# Nanobody recognition of a bacterial radical SAM core domain-containing protein

Target sequence: MPRRKCTVRLVEPREILTATRIPGYDYCLNPYTGCGHGCLYCYAQFMIRFSGHAGERWGSFVDVKATAPGLLLREVRRKKRGEVLISTVTDPYQPLEAKHRLTRQCLEILAQAQWPLNILTRSPLVCRDLDLLRRFDSLEVGITITTNREPVRKILEPFSPPIPDRIEALRQLKAAGIATYAFVGPILPLDAAELAQSLEPIADEVLLDRLNYPNRVIALLRRQGMEAILDPTYLDLVREAFTRVFGPKRLSVIFAEDECR

Starting nanobody (VHH), numbered sequentially along the chain: EVQLQESGGGLVQAGGSLRLSCAASGRTDDIRASGWFRQAPGKEREFVAEILRKFGITYYADSVKGRFTISRDNAKNTVYLQMNSLKPEDTAVYYCAASDLRRVPFEYWGQGTQVTVSS

Predicted complex (target, then binder):
């Protein structure tokens, strides 16, 4: 994976299982704030303002919540058991996880207590923890695959894992018996039929989502000739291609029909 | 095994509102999707709304979009259907349904609750 210079700080949050209003989940769990992937379209950039990093660029800092496992051990005993999403303001398997292992330590605690869990990451590092993931009674793991075109990935996600490595991670998760999904969100320029066909044997489900906050990247999209991804017609064509391969029971679309306008 | 119990049905004037509830018990951690269906007399059961565990994704029949809202309270293992701007055409027995990803179509069903919309 490409490397990026990054300011790393150890922090001590007061809690780690944070109540969330994200539909379908009771808590989010973020072992880090900030993300070494630094994707240009990422909505988590709002954390720059709230994390004491005003004036810093997204992807140039990571706050490491070193006390997270100890907090979590206490919180799973005190808080009402509920649905957990890992993560929302970071990627739980971002580059620093290879060394700090905070996500792994949190997973050990959640598996012991058997909290229902959804993991969403774009990193193949999740496969390091397959032994632990198989211990969960209620688990889903999603891999973010926004495109099957590496030139597009290099422009919009320059410090994220190559797409082929993400596809291989999804294959390994599925082969290990883990309930998997591919998260195609945001839909970037892609070959929809080819991508759907490549994902069909290695994912139980596919989720599609549009680019929700284009203002941050609209100028870049125009310079690169990529603004078609904002057009509802393009989104409909992607939806149709995926529906043809996965069928309606294995495909979920986060953008509503009225949002295609 | 999962058991589903509907409540909240009744008689309402056109333009009014009702909220249906579906309480789930048993092996509720296996539920990956919940939904509402309805059956008017002499008609086939039809899809109304669905909510997925994953990201709370919702789907609606065209006939109810903008008027009905499905939601889930995970703490109570309860799914709701908020029905606004009710029409006589919404009169039906409403059924709650649930499934896991290992079984298609919906495996678990409630007994139904009557909704009657008078003009």
């Amino acid at each position: 994976m490409p490397r990026r210079k990054c300011t790393v700080r150890l922090v001590e949050p007061r809690e780690i299982l944070t109540a969330t209003r994200i539909p379908g989940y009771d808590y989010c769990l973020n072992p880090y704030t900030g993300c070494g992937h630094g994707c240009l379209y990422c909505y988590a950039q709002f954390m720059i303002r709230f994390s004491g990093h005003a004036g810093e660029r997204w992807g140039s800092f990571v706050d490491v919540k070193a006390t997270a496992p100890g907090l979590l051990l206490r919180e799973v005993r005190r808080k009402k058991r509920g649905e957990v999403l890992i993560s929302t303001v970071t990627d739980p398997y971002q580059p620093l996880e290879a060394k700090h292992r905070l996500t792994r330590q949190c997973l050990e605690i959640l598996a012991q207590a058997q909290w229902p869990l959804n993991i969403l990451t774009r990193s193949p590092l999740v496969c390091r923890d397959l032994d632990l993931l198989r211990r969960f009674d209620s688990l889903e793991v999603g891999i973010t695959i926004t495109t099957n075109r590496e030139p597009v990935r290099k422009i919009l996600e320059p410090f994220s894992p190559p797409i082929p490595d993400r596809i291989e991670a999804l294959r390994q998760l599925k082969a290990a018996g883990i309930a998997t999904y591919a998260f195609v969100g945001p839909i970037l320029p892609l070959d929809a039929a080819e991508l759907a066909q490549s994902l069909e044997p290695i994912a139980d489900e596919v989720l599609l989502d549009r680019l929700n906050y284009p203002n941050r990247v609209i100028a870049l999209l125009r310079r690169q000739g990529m603004e078609a991804i904002l057009d509802p017609t393009y989104l409909d064509l992607v939806r149709e291609a995926f529906t043809r391969v996965f069928g309606p029971k294995r495909l979920s679309v986060i953008f509503a029909e009225d949002e295609c306008r | 095994e999962v058991q589903l119990q509907e409540s909240g049905g009744g008689l309402v004037q056109a333009g009014g509102s009702l909220r249906l509830s579906c309480a789930a018990s048993g092996r509720t951690d296996d539920i990956r999707a919940s939904g509402w269906f309805r059956q008017a007399p002499g008609k086939e059961r039809e899809f109304v709304a669905e909510i997925l565990r994953k990201f709370g994704i919702t789907y609606y029949a065209d006939s109810v979009k903008g008027r009905f809202t499905i939601s889930r309270d995970n703490a109570k293992n309860t799914v709701y259907l908020q029905m606004n701007s009710l029409k006589p055409e919404d009169t039906a027995v409403y059924y709650c349904a649930a499934s896991d990803l290992r079984r298609v179509p919906f495996e678990y069903w409630g007994q139904g609750t009557q909704v009657t919309v008078s003009s």

All structures and binding outcomes described here were computed rather than measured.

## 1. Pro105→Asp

In terms of predicted binding, Pro105→Asp in CDR3 was an improvement over the starting design. The proline had made no lasting contact, whereas the aspartate formed a salt bridge with Lys249 on a target helix. The pose also shifted, giving the binder new salt bridges from Arg32 to target Glu205 and from Arg53 to target Glu140, and a backbone hydrogen bond from Asp29 to target Ser138. The gain may have reflected both the new charge pair and this reseating. The design became the incumbent.

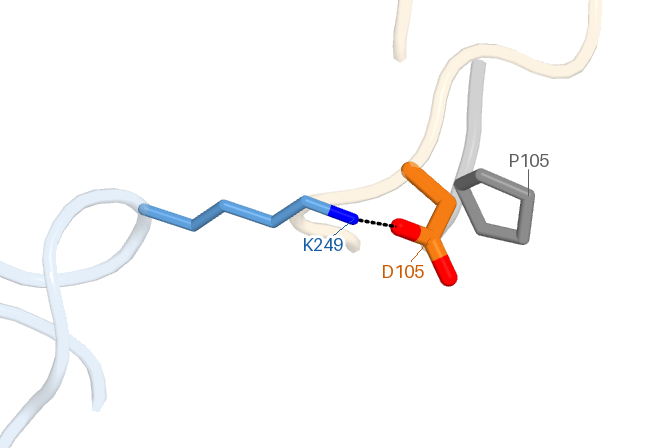
Pro105→Asp beside target Lys249, with the earlier binder overlaid on the new pose; the old side chain is gray, the new one orange and target residues blue. The close-ups each come from a single predicted structure, whose polar contacts are dashed; the discussion ignores those that don't recur across predictions.

## 2. Arg53→Lys

Versus the incumbent, Arg53→Lys in CDR2 was predicted to bind better. The arginine had reached target Glu83, Glu140 and Ser138; the lysine kept only the packing and salt bridge with Glu83. Binder Arg32 now packed against target Glu205, and binder Phe55 gained packing on target Ile22 while losing its backbone hydrogen bond to Tyr25. The smaller cation may have let its neighbors settle better, though the contacts did not establish this. Lys53 was carried forward.

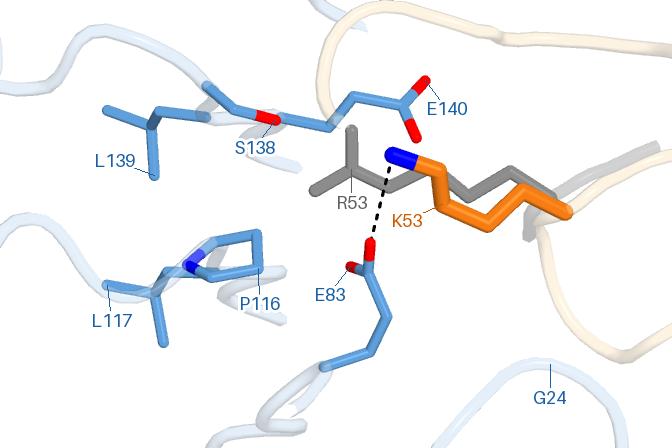
Arg53→Lys with target Glu83, Ser138 and Glu140.

## 3. Arg32→Lys

The binder with Arg32→Lys in CDR1 was a much weaker predicted hit than the incumbent. The arginine had lain against target Glu205 and paired with its charge, but the lysine paired with Glu140 instead. The pose shifted, and although binder Arg102 took up packing on Glu205, binder Asp29 lost its hold on target Pro116 and Ser138, and binder Leu101 left Ser138. Positive charge alone was apparently insufficient here, perhaps because lysine lacks arginine's reach and flat guanidinium group. Arg32 stayed.

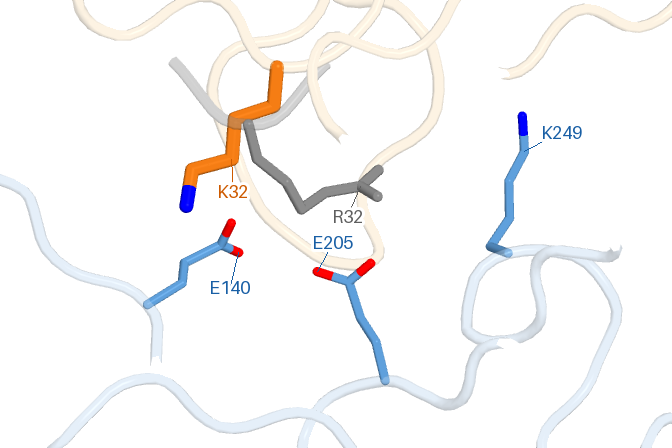
Arg32→Lys with target Glu140, Glu205 and Lys249.

## 4. Asp30→Asn and Lys54→Arg

With Asp30→Asn in CDR1 and Lys54→Arg in CDR2, the nanobody was likely a better binder than the incumbent, by prediction. Asp30 had only grazed target Asp137 and Ser138, whereas the asparagine hydrogen-bonded to the Asp137 backbone and packed on Ser138. Removing a negative charge beside a target aspartate plausibly helped.

Arg54 preserved the lysine's salt bridges to target Glu140 and Glu205 and its packing on Tyr181, all on strands, but not its contact with Leu207. Elsewhere, binder Val104 gained packing on Glu205, while binder Ile57 and Leu101 left target Leu207 and Ser138, respectively. Neither substitution was tested alone, so the credit could not be divided. Both entered the incumbent.

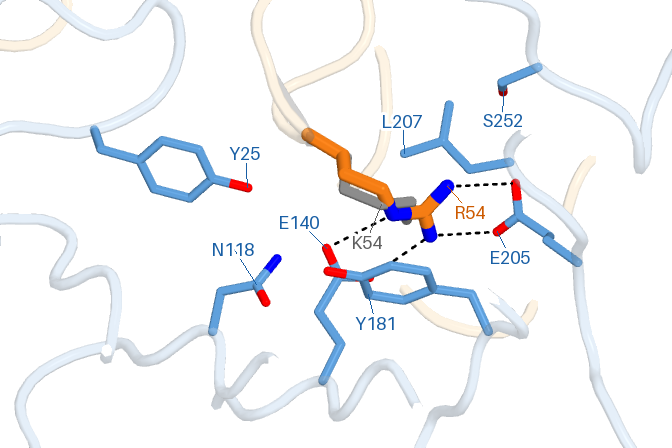
Lys54→Arg with target Glu140, Tyr181, Glu205 and Leu207.

## 5. Tyr59→Phe

For predicted binding, Tyr59→Phe in CDR2 was neither a gain nor a loss. Removing the hydroxyl removed a hydrogen bond to the backbone of target Val253, but the ring now packed against target Ser252, Glu259 and Arg261, and binder Ile57 also met Ser252. The new packing seemed to offset the lost bond. The incumbent kept Tyr59.

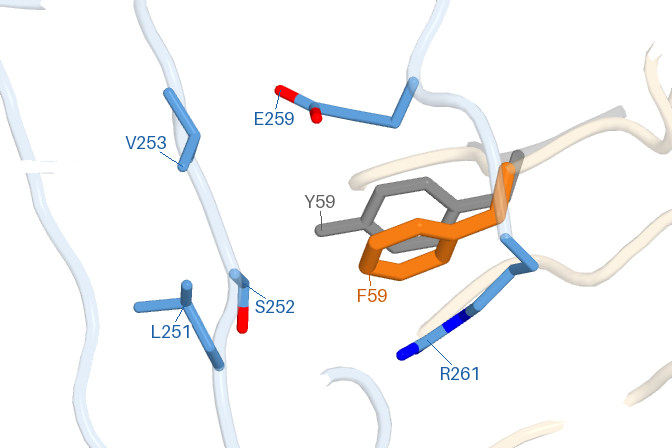
Tyr59→Phe with target Ser252, Val253, Glu259 and Arg261.

## 6. Arg32→Lys and Val104→Glu

Against the incumbent, Arg32→Lys with Val104→Glu in CDR3 was computed to bind far worse. Arg32 had engaged target Glu205 and hydrogen-bonded to the Lys249 backbone; the lysine merely brushed Leu139 and Glu140. Val104 had packed against target Glu205, Lys249 and Arg250, while the glutamate found no stable partner. Hydrogen bonds from binder Tyr59 and Arg102 to the target backbone also disappeared. Both substitutions withdrew support from Glu205, so either could have contributed. Neither was kept.

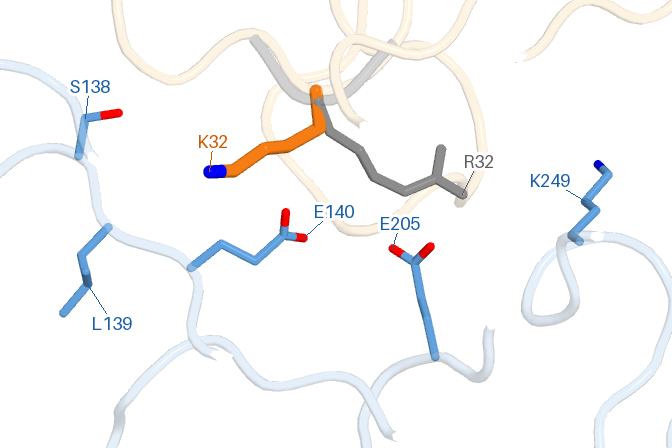
Arg32→Lys with target Leu139, Glu140, Glu205 and Lys249.

## 7. Val104→Glu

The binder carrying Val104→Glu alone was a far weaker hit than the incumbent in the prediction. Although target Lys249 and Arg250 might have seemed natural partners for an acid, the glutamate made no persistent contact. The valine had also rested on target Glu205, which would probably repel a carboxylate. Binder Arg32 lost its packing on Glu205 and its bond to the Lys249 backbone, and new contacts from binder Ile57 and Tyr59 did not compensate. The site appeared to suit a compact nonpolar group, and Val104 stayed.

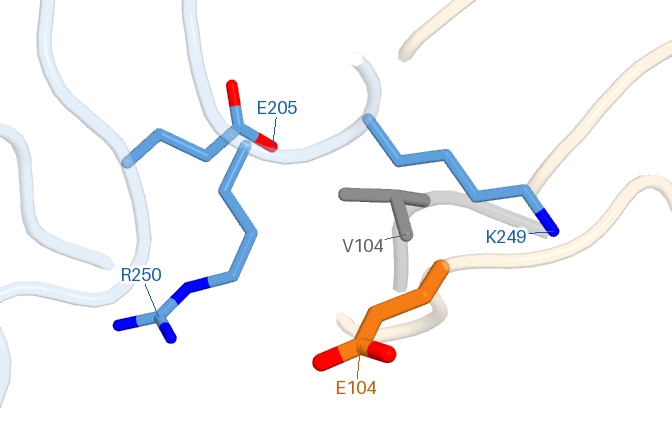
Val104→Glu with target Glu205, Lys249 and Arg250.

## 8. Asn30→Tyr

Asn30→Tyr yielded what was expected to be a much poorer binder than the incumbent. The tyrosine scarcely reached target Asp137, giving up the asparagine's hydrogen bond to that backbone and its packing on Ser138. No other contact changed, suggesting that a short amide fitted this loop edge better than a bulky ring. Asn30 was retained.

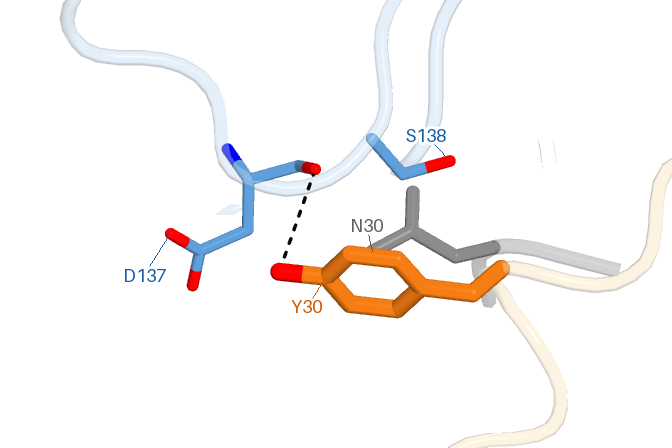
Asn30→Tyr with target Asp137 and Ser138.

## 9. Arg32→Lys and Arg102→Lys

In modelled binding, Arg32→Lys with Arg102→Lys in CDR3 was a step backward from the incumbent. Lys102 reproduced the arginine's hydrogen bond to the backbone of target Gly177 and its packing on Ala179. Lys32 held on to target Glu205 this time but lost the bond to the Lys249 backbone, and binder Val104 came away from Glu205. The pattern pointed toward position 32, where a guanidinium can serve a carboxylate and a backbone carbonyl at once, without excluding a cost at 102. Both arginines stayed.

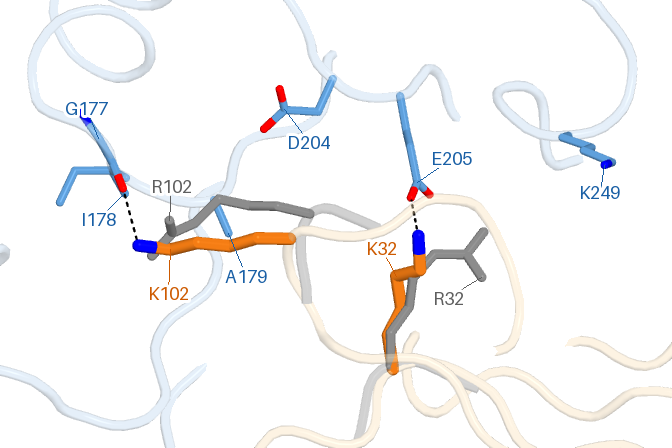
Arg102→Lys and Arg32→Lys with target Gly177, Ala179, Glu205 and Lys249.

## 10. Asp29→Glu and Asp105→Tyr

Relative to the incumbent, Asp29→Glu in CDR1 with Asp105→Tyr was predicted to bind much worse. Glu29 retained the aspartate's salt bridge to target Arg81, packing on Pro116 and backbone hydrogen bond to Ser138. Tyr105 lost the salt bridge to target Lys249 and made no steady contact, while binder Leu101 regained Ser138. The missing charge pair was the likelier cause, in keeping with the first design, though it was not isolated here. The pair was discarded.

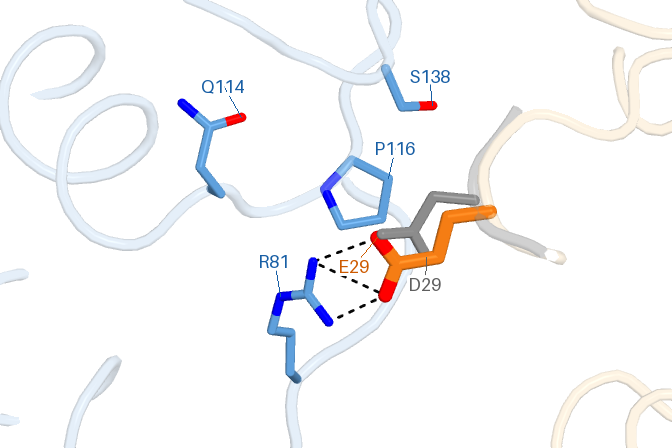
Asp29→Glu with target Arg81, Pro116 and Ser138.

## 11. Arg102→Lys and Val104→Glu

The binder with Arg102→Lys and Val104→Glu was a much weaker computed hit than the incumbent. Lys102 no longer held target Gly177 or Ala179, and Glu104 only skimmed Lys249 and Arg250. Binder Arg32 again lost its packing on target Glu205 and its bond to Lys249, although framework Asn74 gained a hydrogen bond to the backbone of target Gly24. Since Glu104 alone had caused a large predicted loss, the lysine's share remained uncertain. The incumbent stood.

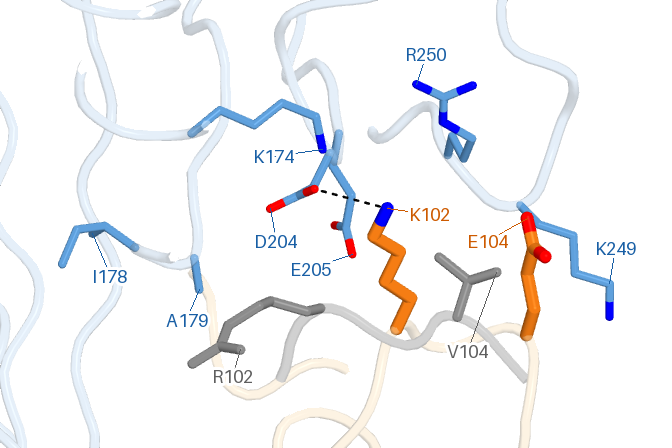
Arg102→Lys and Val104→Glu with target Ala179, Glu205, Lys249 and Arg250.

## 12. Lys53→Leu and Arg54→Asn

Lys53→Leu with Arg54→Asn gave a predicted binder far poorer than the incumbent. The complex could not be placed with confidence, so no new contacts could be assigned. The substitutions removed the CDR2 charges that had paired with target Glu83, Glu140 and Glu205, suggesting that these cations, singly or together, anchored the loop on an acidic surface. Neither substitution was adopted.

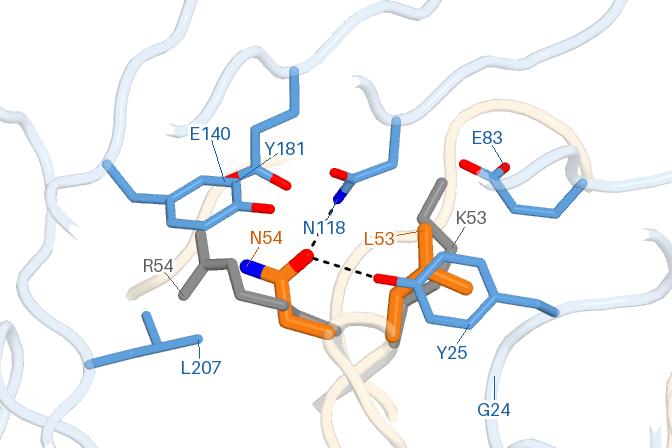
Arg54→Asn and Lys53→Leu with target Glu83, Glu140 and Tyr181.

## 13. Thr58→Leu

In predicted binding, Thr58→Leu in CDR2 brought neither gain nor loss against the incumbent. The threonine had no regular partner, and the leucine made only glancing contact with target Glu257. Binder Leu101 gained packing on target Ser138, while binder Arg102 and Val104 lost theirs on Ala179 and Arg250, respectively. Position 58 seemed too peripheral for added hydrophobic bulk to matter, and Thr58 remained.

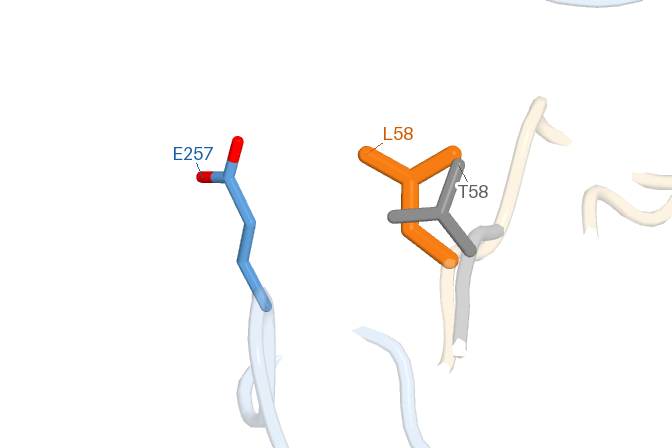
Thr58→Leu beside target Glu257.

## 14. Tyr59→Ser and Leu101→Pro

Versus the incumbent, Tyr59→Ser with Leu101→Pro in CDR3 was modelled to bind worse. The serine lost the hydrogen bond to target Val253 and, unlike phenylalanine earlier, offered no packing in exchange, though binder Ile57 again met target Ser252. The proline replaced the leucine's packing on target Ala179 with faint contacts there and at Leu139 and Glu140, and may also have constrained the loop. Either change could have been responsible, and both were dropped.

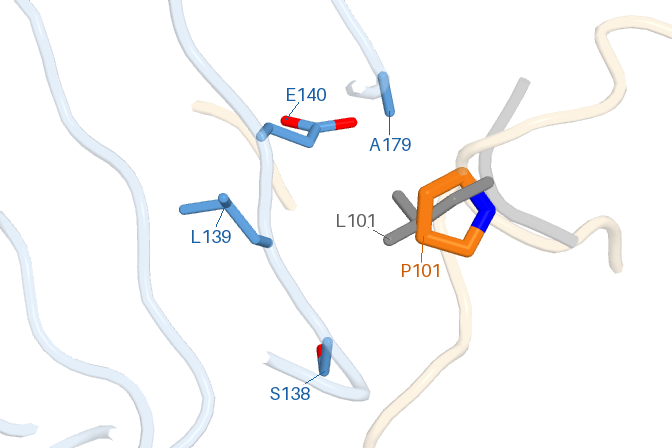
Leu101→Pro with target Leu139, Glu140 and Ala179.

## 15. Asn30→Tyr and Gly56→Asp

The binder with Asn30→Tyr and Gly56→Asp in CDR2 was a weaker predicted hit than the incumbent. Tyr30 packed on target Asp137 but again lacked the asparagine's hydrogen bond. Asp56 traded the glycine's backbone hydrogen bond with target Pro23 for packing on Pro23 and Gly24 and a bond to the Gly24 backbone. Binder Arg72 also bonded to Gly24, and binder Lys53 and Leu101 engaged target Ser138. The loss was milder than with Tyr30 alone, so Asp56 may have partly compensated, but it was never tested by itself. Neither was kept.

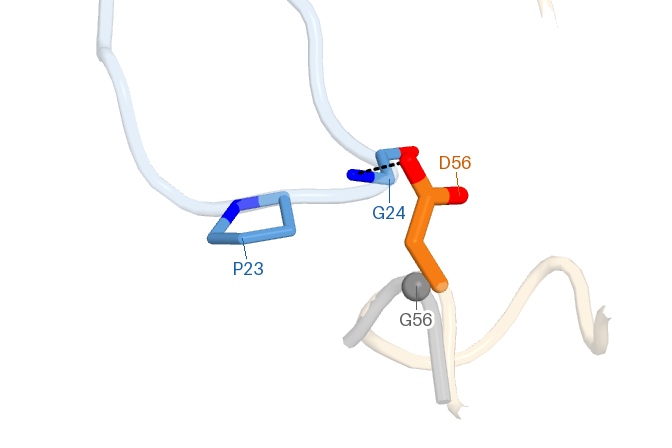
Gly56→Asp with target Pro23 and Gly24.

## What the target favored

The best design was the fourth, which combined Pro105→Asp, Arg53→Lys, Asp30→Asn and Lys54→Arg. It was predicted to bind far better than the starting nanobody, with moderate confidence in its interface.

Final sequence: EVQLQESGGGLVQAGGSLRLSCAASGRTDNIRASGWFRQAPGKEREFVAEILKRFGITYYADSVKGRFTISRDNAKNTVYLQMNSLKPEDTAVYYCAASDLRRVDFEYWGQGTQVTVSS

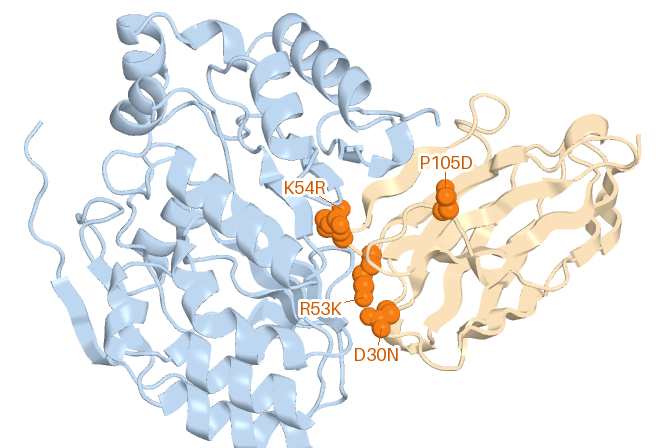
The final complex, with the target pale blue, the binder pale orange and side chains that differ from the start as orange spheres.

The predictions favored binder cations facing the target's glutamates: arginine specifically at 32 for Glu205, lysine at 53 for Glu83, and a positive residue at 54, finally arginine, for Glu140 and Glu205. Around these, they favored aspartate at 105 for target Lys249, compact nonpolar valine at 104 against Glu205, Lys249 and Arg250, and a short neutral amide at 30 for the Asp137 backbone. Either tyrosine or phenylalanine served at 59, and position 58 tolerated leucine.

Other binder residues supported the modelled interface but were never varied alone: Asp29 at target Arg81, Phe55 against Ile22, Tyr25 and Leu207, Gly56 at Pro23, and Leu101 and Arg102 at Ala179. The predictions disfavored lysine at 32, glutamate at 104, tyrosine at 30 and neutralizing 53 and 54 together; with less certainty, they also argued against giving up the acid at 105 or pairing serine at 59 with proline at 101.